Side-chain swaps in a minibinder against a Paenibacillaceae JAB domain protein

The starting design is a 63-residue minibinder that lays two helices against its target, a JAB domain-containing protein from Paenibacillaceae that resembles deubiquitination enzymes. All structures and outcomes described here come from computation, not experiment.

Target sequence: MTGFSNADSFPTLLQLPVQVRTLLEKDYEDRYPKEACGALFGHLSKETVIAENYLPLSNIAEDPRHAFAFDPVEWVRCCYAADLIGIYHSHPTSLPVPSSLDIQELQHFGSLLSVYLIGGRTTKEKPSGNIPDGFYVHAYSVVRRNNEAFSLRNLIMSC

Starting design: MKEKERRIKLLEAYLNELKKYLKELKKEGFSKGIIDYYKKMIEALQELIKELKEELEEEEEEQ

Co-folded model of the target and the binder:
């Protein structure tokens, strides 16, 4: 049972195995400075979403450095899969946090998703000065209250 | 089966959301490129739903 279920029931934890995280990082690197994007597959066990695989999808956005748009046929084929749990995309030149455009686009497919991942690198913000400049993933659950707009809520991530 | 029926209903709800959005895009005067993108998405989803319904009917006849 994936993110197609009741919006009042959402996961609190994402298990992101190193193998899947590595696929996300490679896709980010391969497509930089364009947004990488794709579908995540796995399952829900109680309150934990368990990621098992990642499939990169074509980014056909008119401005792929600043947006993503899935190829329609590729995306619909993912929607057929019973184990679709979410999506991933990267922010190559901005913080890996949801933009207003990301939230706006979410409204059209949020019912299909349990999780939403955004990858990127840490900014020049180094509060302690010892934070490595590396690939980072922020994880969110997709939530909807009382048939209102979808939103993203921080999701605790483990390996 | 019942799981396939549930998935078809979910995809039909998604299709209805896309149709509503396409109507809004046309009303707001968005570019032909954006409108064509969502038309292609709707067409692909309609074909998937059709295929799933045909598979379900075949499964019921073979019982």
């Amino acid at each position: 049972m994936t993110g197609f279920s009741n919006a009042d029931s959402f996961p609190t934890l994402l298990q992101l195995p190193v193998q899947v995280r590595t696929l996300l990082e490679k896709d980010y690197e391969d497509r930089y400075p364009k947004e990488a994007c794709g579908a995540l597959f796995g399952h829900l066990s109680k309150e934990t979403v368990i990621a098992e695989n990642y499939l990169p999808l074509s980014n056909i956005a008119e401005d792929p450095r600043h947006a993503f748009a899935f190829d329609p046929v590729e995306w619909v084929r993912c929607c057929y899969a019973a184990d679709l749990i979410g999506i991933y995309h990267s922010h190559p030149t901005s913080l890996p946090v949801p933009s207003s455009l990301d939230i706006q686009e979410l409204q059209h497919f949020g019912s299909l998703l349990s999780v939403y991942l955004i990858g990127g690198r840490t900014t020049k913000e180094k509060p302690s000065g010892n934070i490595p400049d590396g690939f980072y993933v922020h994880a969110y659950s997709v939530v909807r209250r009382n048939n209102e707009a979808f939103s993203l809520r921080n999701l605790i991530m483990s390996c | 089966m019942k799981e396939k029926e549930r998935r078809i209903k979910l995809l039909e709800a998604y299709l209805n959301e896309l149709k509503k959005y396409l109507k809004e895009l046309k009303k707001e005067g968005f570019s032909k490129g954006i409108i064509d993108y969502y038309k292609k998405m709707i067409e692909a989803l309609q074909e998937l739903i059709k295929e799933l319904k045909e598979e379900l009917e075949e499964e019921e006849e073979e019982q």

On the binder's first helix, Tyr14 hydrogen-bonds to target Trp75 and nestles against target His108, Phe109 and Leu112. On the second, Met41, Ala44, Leu45, Leu48 and Leu52 cover a hydrophobic strip formed by target Pro72, Trp75, Val76 and Tyr80, while binder Tyr37 reaches the adjoining loops. Each candidate carries swaps in the binder and is compared with the parent, the best design up to that point.

Candidate 1 combines Y21I and M41E. In the parent, Tyr21 rests on target His108, and Met41 on target Pro72 and Trp75. The modelled interface deteriorates sharply. Ile21 only grazes His108, Glu41 hydrogen-bonds to Trp75 and His108, and binder Tyr38 loses its bond to target Glu105. Burying a carboxylate may cost more than the new bonds repay, though the missing ring could also matter.

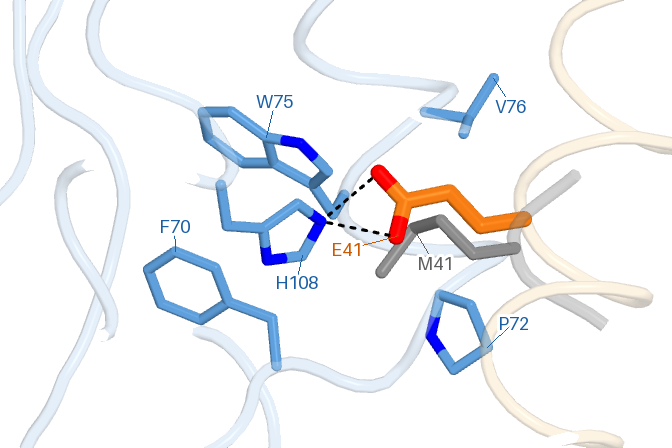
M41E near target Pro72, Trp75 and His108, with the old side chain in gray, the new one in orange and target residues in blue. In every panel, a dashed line is a polar contact in that particular model; some don't hold up in repeat predictions, and the text doesn't count them.

Candidate 2 carries R6L, Y37I and Y38N. Arg6 brushes target Phe4, and Tyr38 bonds to target Glu105. Tyr37 lies against target Ile60, Ala69, Phe70 and Pro72 and hydrogen-bonds to the Phe70 backbone. This candidate is inferior by the score. Leu6 has no lasting contact, Ile37 keeps only Ile60, and Asn38 hardly reaches target His108. The shorter side chains probably cannot span the gaps that the tyrosines bridge.

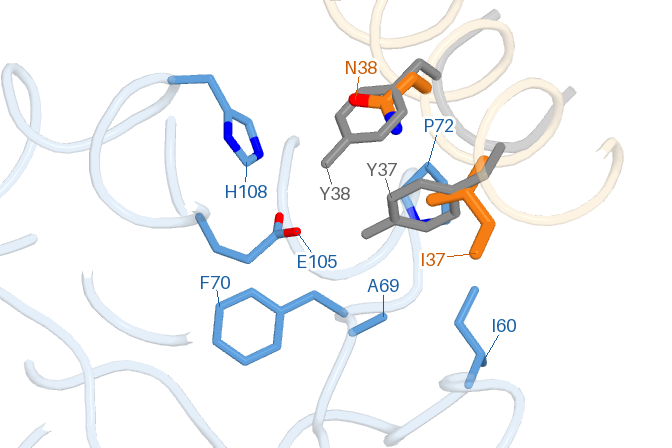
Y37I and Y38N with target Ile60, Phe70, Pro72, Glu105 and His108.

In candidate 3, R6I, M41W and L48A replace the arginine near target Phe4, the methionine on target Pro72 and Trp75, and the leucine on target Val76 and Tyr80. The set is expected to hurt badly. Trp41 adds target Phe109, but Ile6 makes no stable contact, Ala48 scarcely meets its neighbours, and binder Tyr38 releases target Glu105. Crowding at position 41 and a cavity at 48 are both plausible causes.

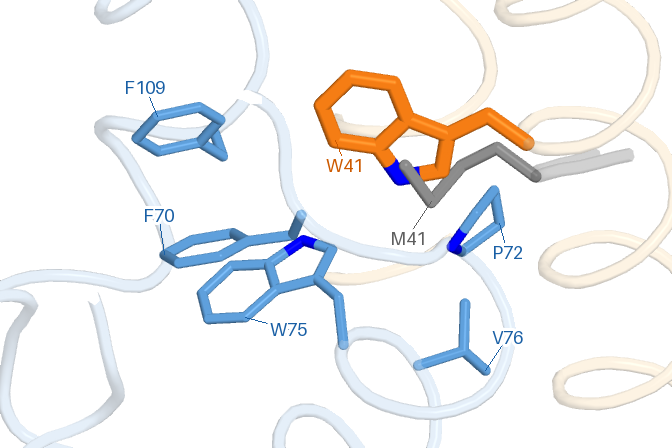
M41W among target Pro72, Trp75 and Phe109.

Candidate 4 makes the swaps R7E and L52K, where Arg7 leans on target Ala82 and Leu52 on target Tyr80. It is far inferior by the score. The binder cannot be placed reliably on the target, so there are no new contacts to explain the result.

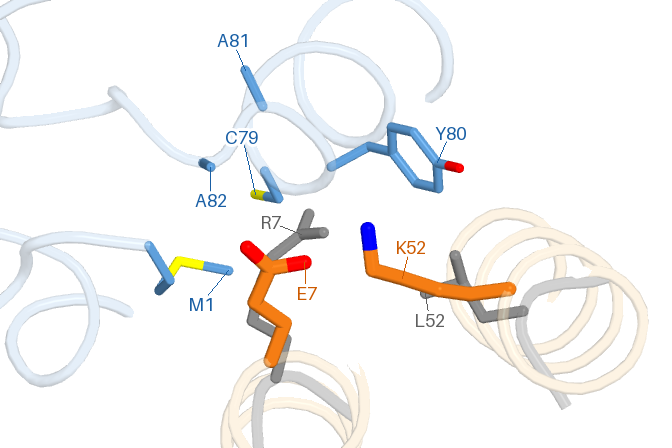
R7E and L52K beside target Tyr80 and Ala82.

Candidate 5 brings together R6V, E17L and Y37F. Arg6 skims target Phe4, Glu17 skims target Gln107 and His108, and Tyr37 bonds to the target Phe70 backbone. The modelled interface deteriorates greatly, and no dependable arrangement of the complex emerges. Phenylalanine lacks the hydroxyl for that backbone bond, but its share of the loss is unknown.

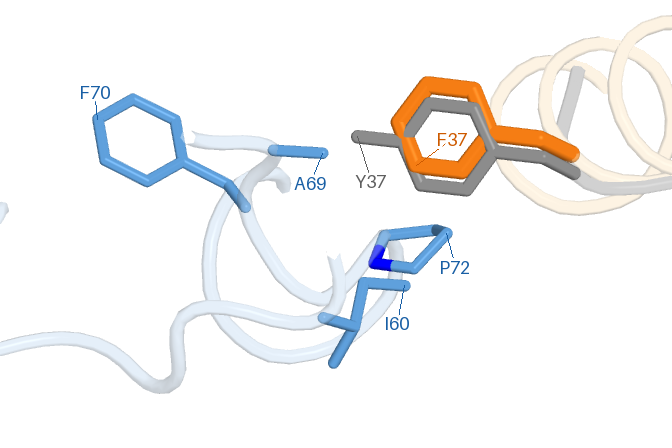
Y37F with target Ile60, Ala69, Phe70 and Pro72.

Candidate 6 pairs L10K with A44L. Leu10 touches target Phe4, and Ala44 touches target Val76. The pair is superior by the score, and this design becomes the parent. Lys10 sits loosely by target Ser111 and Leu112, while Leu44 spreads over target Pro72, Val73 and Val76. Fuller coverage of this nonpolar patch is a likely benefit, although neither swap is tested alone.

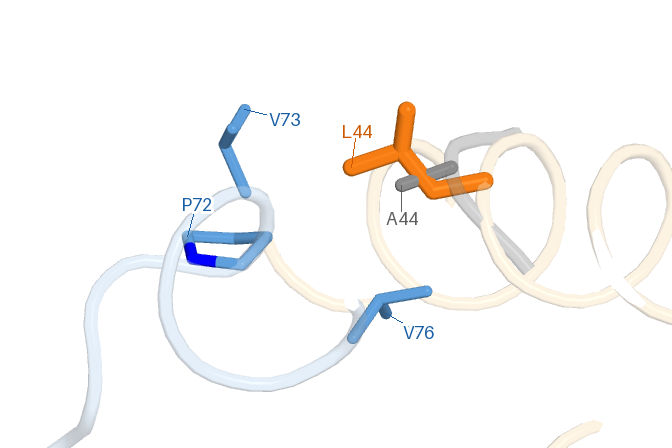
A44L against target Pro72, Val73 and Val76.

Candidate 7 introduces R7N, E24M and L52M. In the parent, Arg7 bonds to the target Tyr80 backbone and touches target Ala82, Glu24 has no regular target partner, and Leu52 meets Tyr80. The modelled interface improves, and all three swaps pass into the new parent. Asn7 keeps the backbone bond, Met24 stays off the target, and Met52 remains on Tyr80. Elsewhere, binder Glu3 gains target Ala82, and binder Glu17 and Leu18 settle onto target His108. A subtle reseating of the first helix may be responsible, since the swapped residues' own contacts explain little.

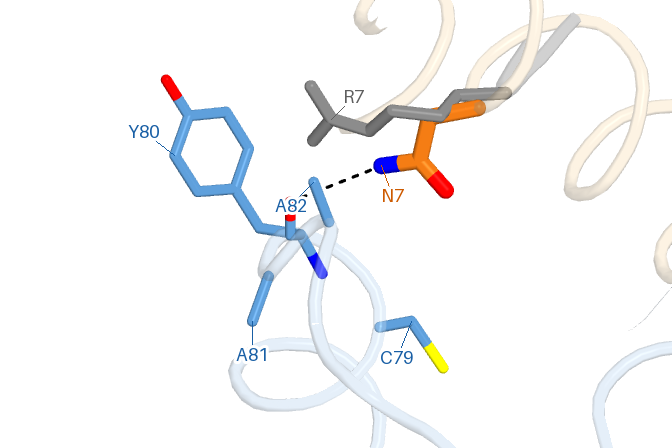
R7N near target Cys79, Tyr80 and Ala82.

Candidate 8 has Y14H, E17G and E28K. Tyr14 bonds to target Trp75, Glu17 touches target His108 and forms a salt bridge with target Arg144, and Glu28 lies outside the interface. The score is essentially unchanged, and the parent stays. His14 keeps the tyrosine's partners and adds a bond to the His108 backbone, Gly17 gives up the salt bridge, and Lys28 remains free. Either the bridge contributes little or new bonds, including one from binder Tyr21 to target Gln104, offset its loss.

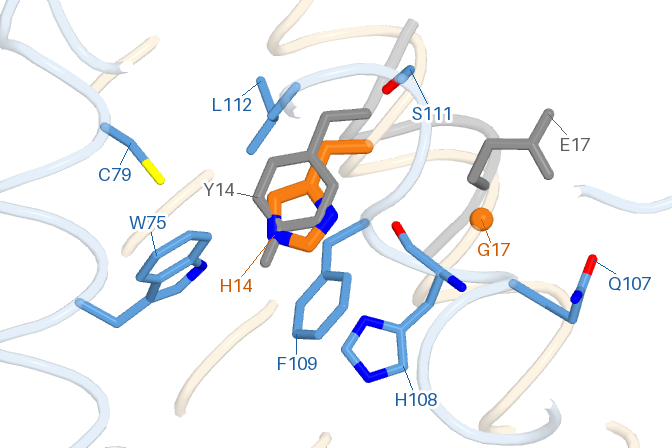
Y14H and E17G with target Trp75, His108, Phe109 and Leu112.

Candidate 9 applies A13S, L18T and Y21T. Ala13 grazes target Ser111, Leu18 and Tyr21 press on target His108, and Tyr21 also bonds to target Glu105. These swaps are expected to hurt considerably. Ser13 and Thr18 hold no lasting contacts, and Thr21 bonds to His108 but no longer to Glu105. Small polar side chains probably enclose the histidine less well than a leucine and an aromatic ring do.

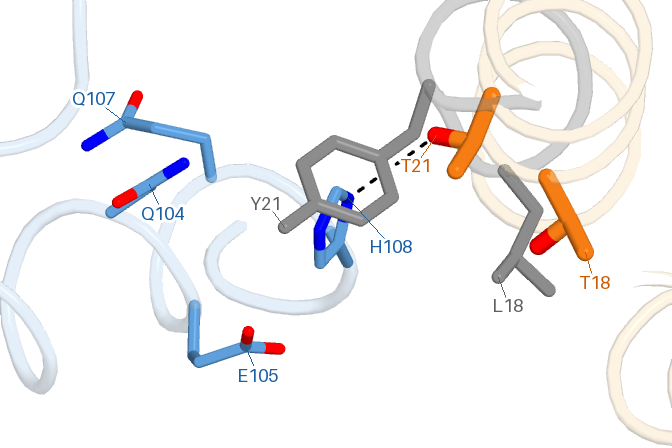
Y21T and L18T around target Glu105 and His108.

Candidate 10 consists of K10H, Y37M and E55Y. Lys10 now lies on target Leu112, Tyr37 bonds to the target Phe70 backbone, and Glu55 bonds to target Tyr80. By the score, the result is much inferior. Met37 retains target Ile60 and Pro72 without the backbone bond, His10 makes only glancing contact, and Tyr55 leaves Tyr80. Losing hydrogen bonds at both ends of the second helix may loosen its seating.

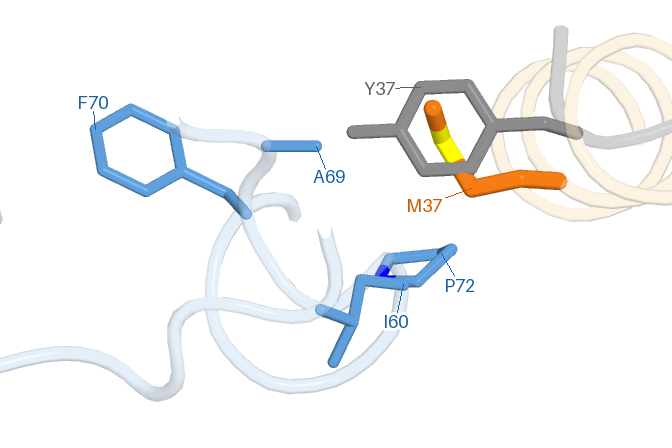
Y37M beside target Ile60, Phe70 and Pro72.

With Y37K, Y38E and M52K, candidate 11 alters the tyrosine at target Ile60, Phe70 and Pro72, the tyrosine at target Glu105 and His108, and the methionine at target Tyr80. The modelled interface deteriorates severely. Lys37 holds only Ile60 and Glu38 just brushes His108, though Lys52 still meets Tyr80. Charge probably suits the nonpolar loop site poorly, and Glu38 may be repelled by target Glu105.

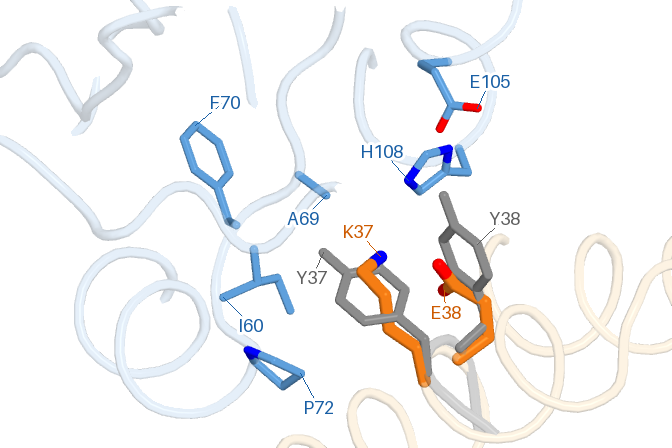
Y37K and Y38E with target Ile60, Phe70, Glu105 and His108.

Candidate 12 joins Y21W to L45I. Tyr21 contacts target Glu105 and His108, while Leu45 only skims target Val76. It scores about level with the parent, which is retained. Trp21 stays on His108 without the Glu105 bond, and Ile45 fits against target Val76 and Cys79. A broad ring at position 21 may matter more than its hydroxyl, unless the added packing masks a loss.

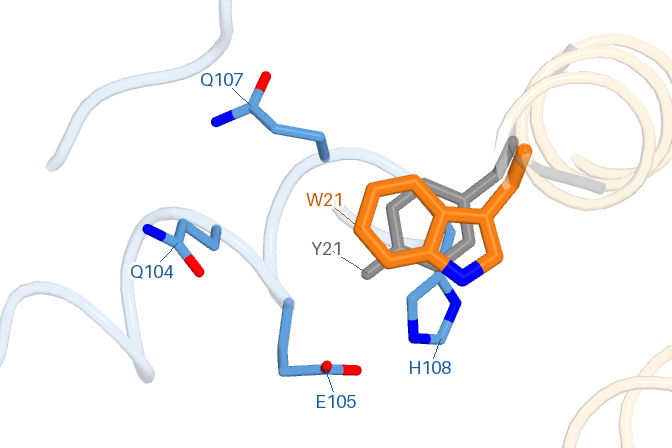
Y21W near target Gln104, Glu105 and His108.

Candidate 13 contains K10N, Y37F and Y38N. Lys10 touches target Leu112, and the two tyrosines bond to the target's Phe70 backbone and Glu105, respectively. The combination is expected to hurt a great deal. Asn10 bonds through its backbone to target Ser111, Phe37 keeps target Ile60 and Pro72, and Asn38 disengages. Both tyrosine bonds vanish, as does the salt bridge to target Arg144, which suggests that a ring at position 37 is not enough to preserve the fit.

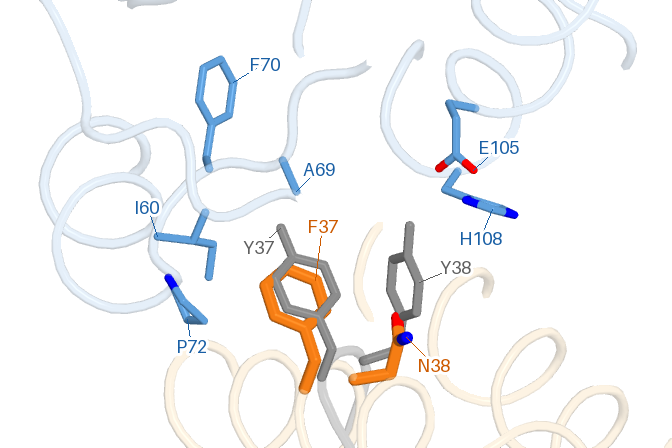
Y37F and Y38N among target Ile60, Phe70, Pro72 and Glu105.

Candidate 14 couples Y14H with L45V. Tyr14 sits among target Trp75, His108, Phe109 and Leu112, and Leu45 lies at the edge of target Val76. The modelled interface is about as good as before, and neither swap is kept. His14 bonds to Trp75, the His108 backbone and, through its own backbone, target Ser111, while Val45 remains marginal. Histidine appears to supply a similar mix of flat ring and polar group.

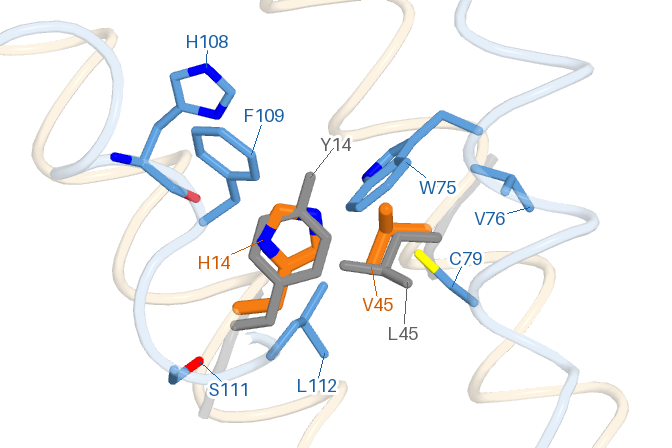
Y14H and L45V with target Trp75, Val76, His108 and Ser111.

The swaps in candidate 15 are Y37L, L48N and M52L. Tyr37 bonds to the target Phe70 backbone, Leu48 covers target Val76, Cys79 and Tyr80, and Met52 rests on Tyr80. The candidate proves markedly inferior by the score. Leu37 touches target Ile60 and Pro72 but cannot make the bond, Asn48 bonds to the Val76 backbone and loses Cys79, and Leu52 keeps Tyr80. The missing hydroxyl and an amide on the hydrophobic strip are the likely costs.

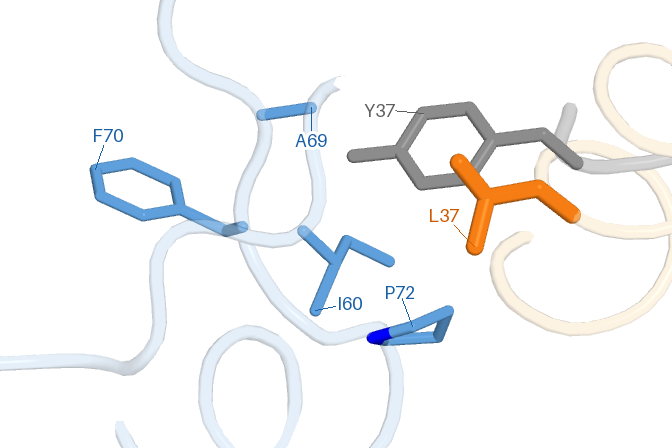
Y37L against target Ile60, Phe70 and Pro72.

Candidate 16 combines Y14H, at the tyrosine bonded to target Trp75, with E51K, at a glutamate with no regular target partner. The pair is expected neither to help nor to hurt appreciably, so the parent stands. His14 again bonds to Trp75 and the target His108 backbone, and Lys51 stays clear of the target, consistent with either ring serving at position 14.

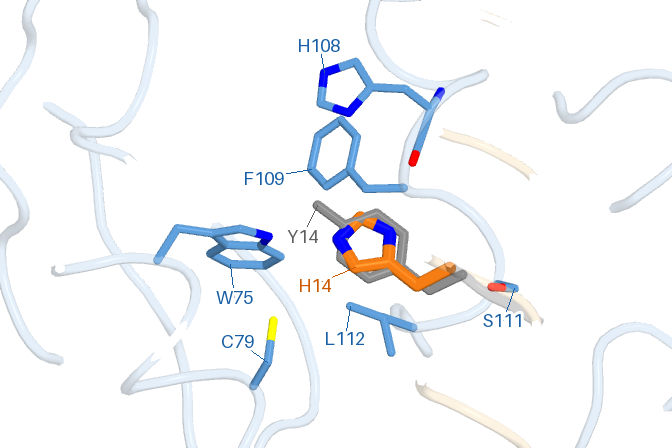
Y14H among target Trp75, His108, Phe109 and Leu112.

The best design overall is candidate 7, which carries R7N, L10K, E24M, A44L and L52M. It is far superior to the starting design by the score, and its interface is predicted with confidence.

Final design: MKEKERNIKKLEAYLNELKKYLKMLKKEGFSKGIIDYYKKMIELLQELIKEMKEELEEEEEEQ

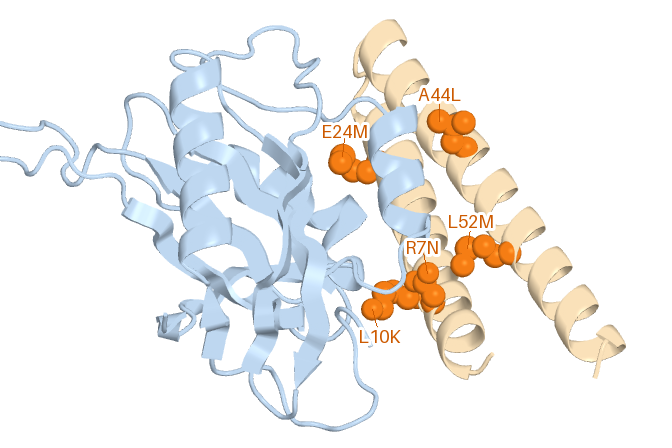
The whole final complex, with the target in pale blue, the binder in pale orange and side chains that differ from the start as orange spheres.

For this target, the predictions favor nonpolar side chains along the strip from target Pro72 to Tyr80, supplied here by binder Met41, Leu44, Leu48 and Met52. They also favor tyrosine at binder position 37, with its ring against target Ile60 and Pro72 and a hydrogen bond to the Phe70 backbone. Every candidate that replaces it fares worse, although each carries other swaps too. Around target Trp75, Glu105 and His108, the preference is for rings bearing a polar group: tyrosine or histidine at binder position 14, tyrosine or perhaps tryptophan at 21, and tyrosine at 38. Position 45 tolerates leucine, isoleucine or valine. With the caution that the swaps come in groups, the predictions argue against charged residues at binder positions 37, 38 and 41, tryptophan at 41, and small or short polar side chains at 18, 21, 38 and 48, even where these offer a new hydrogen bond.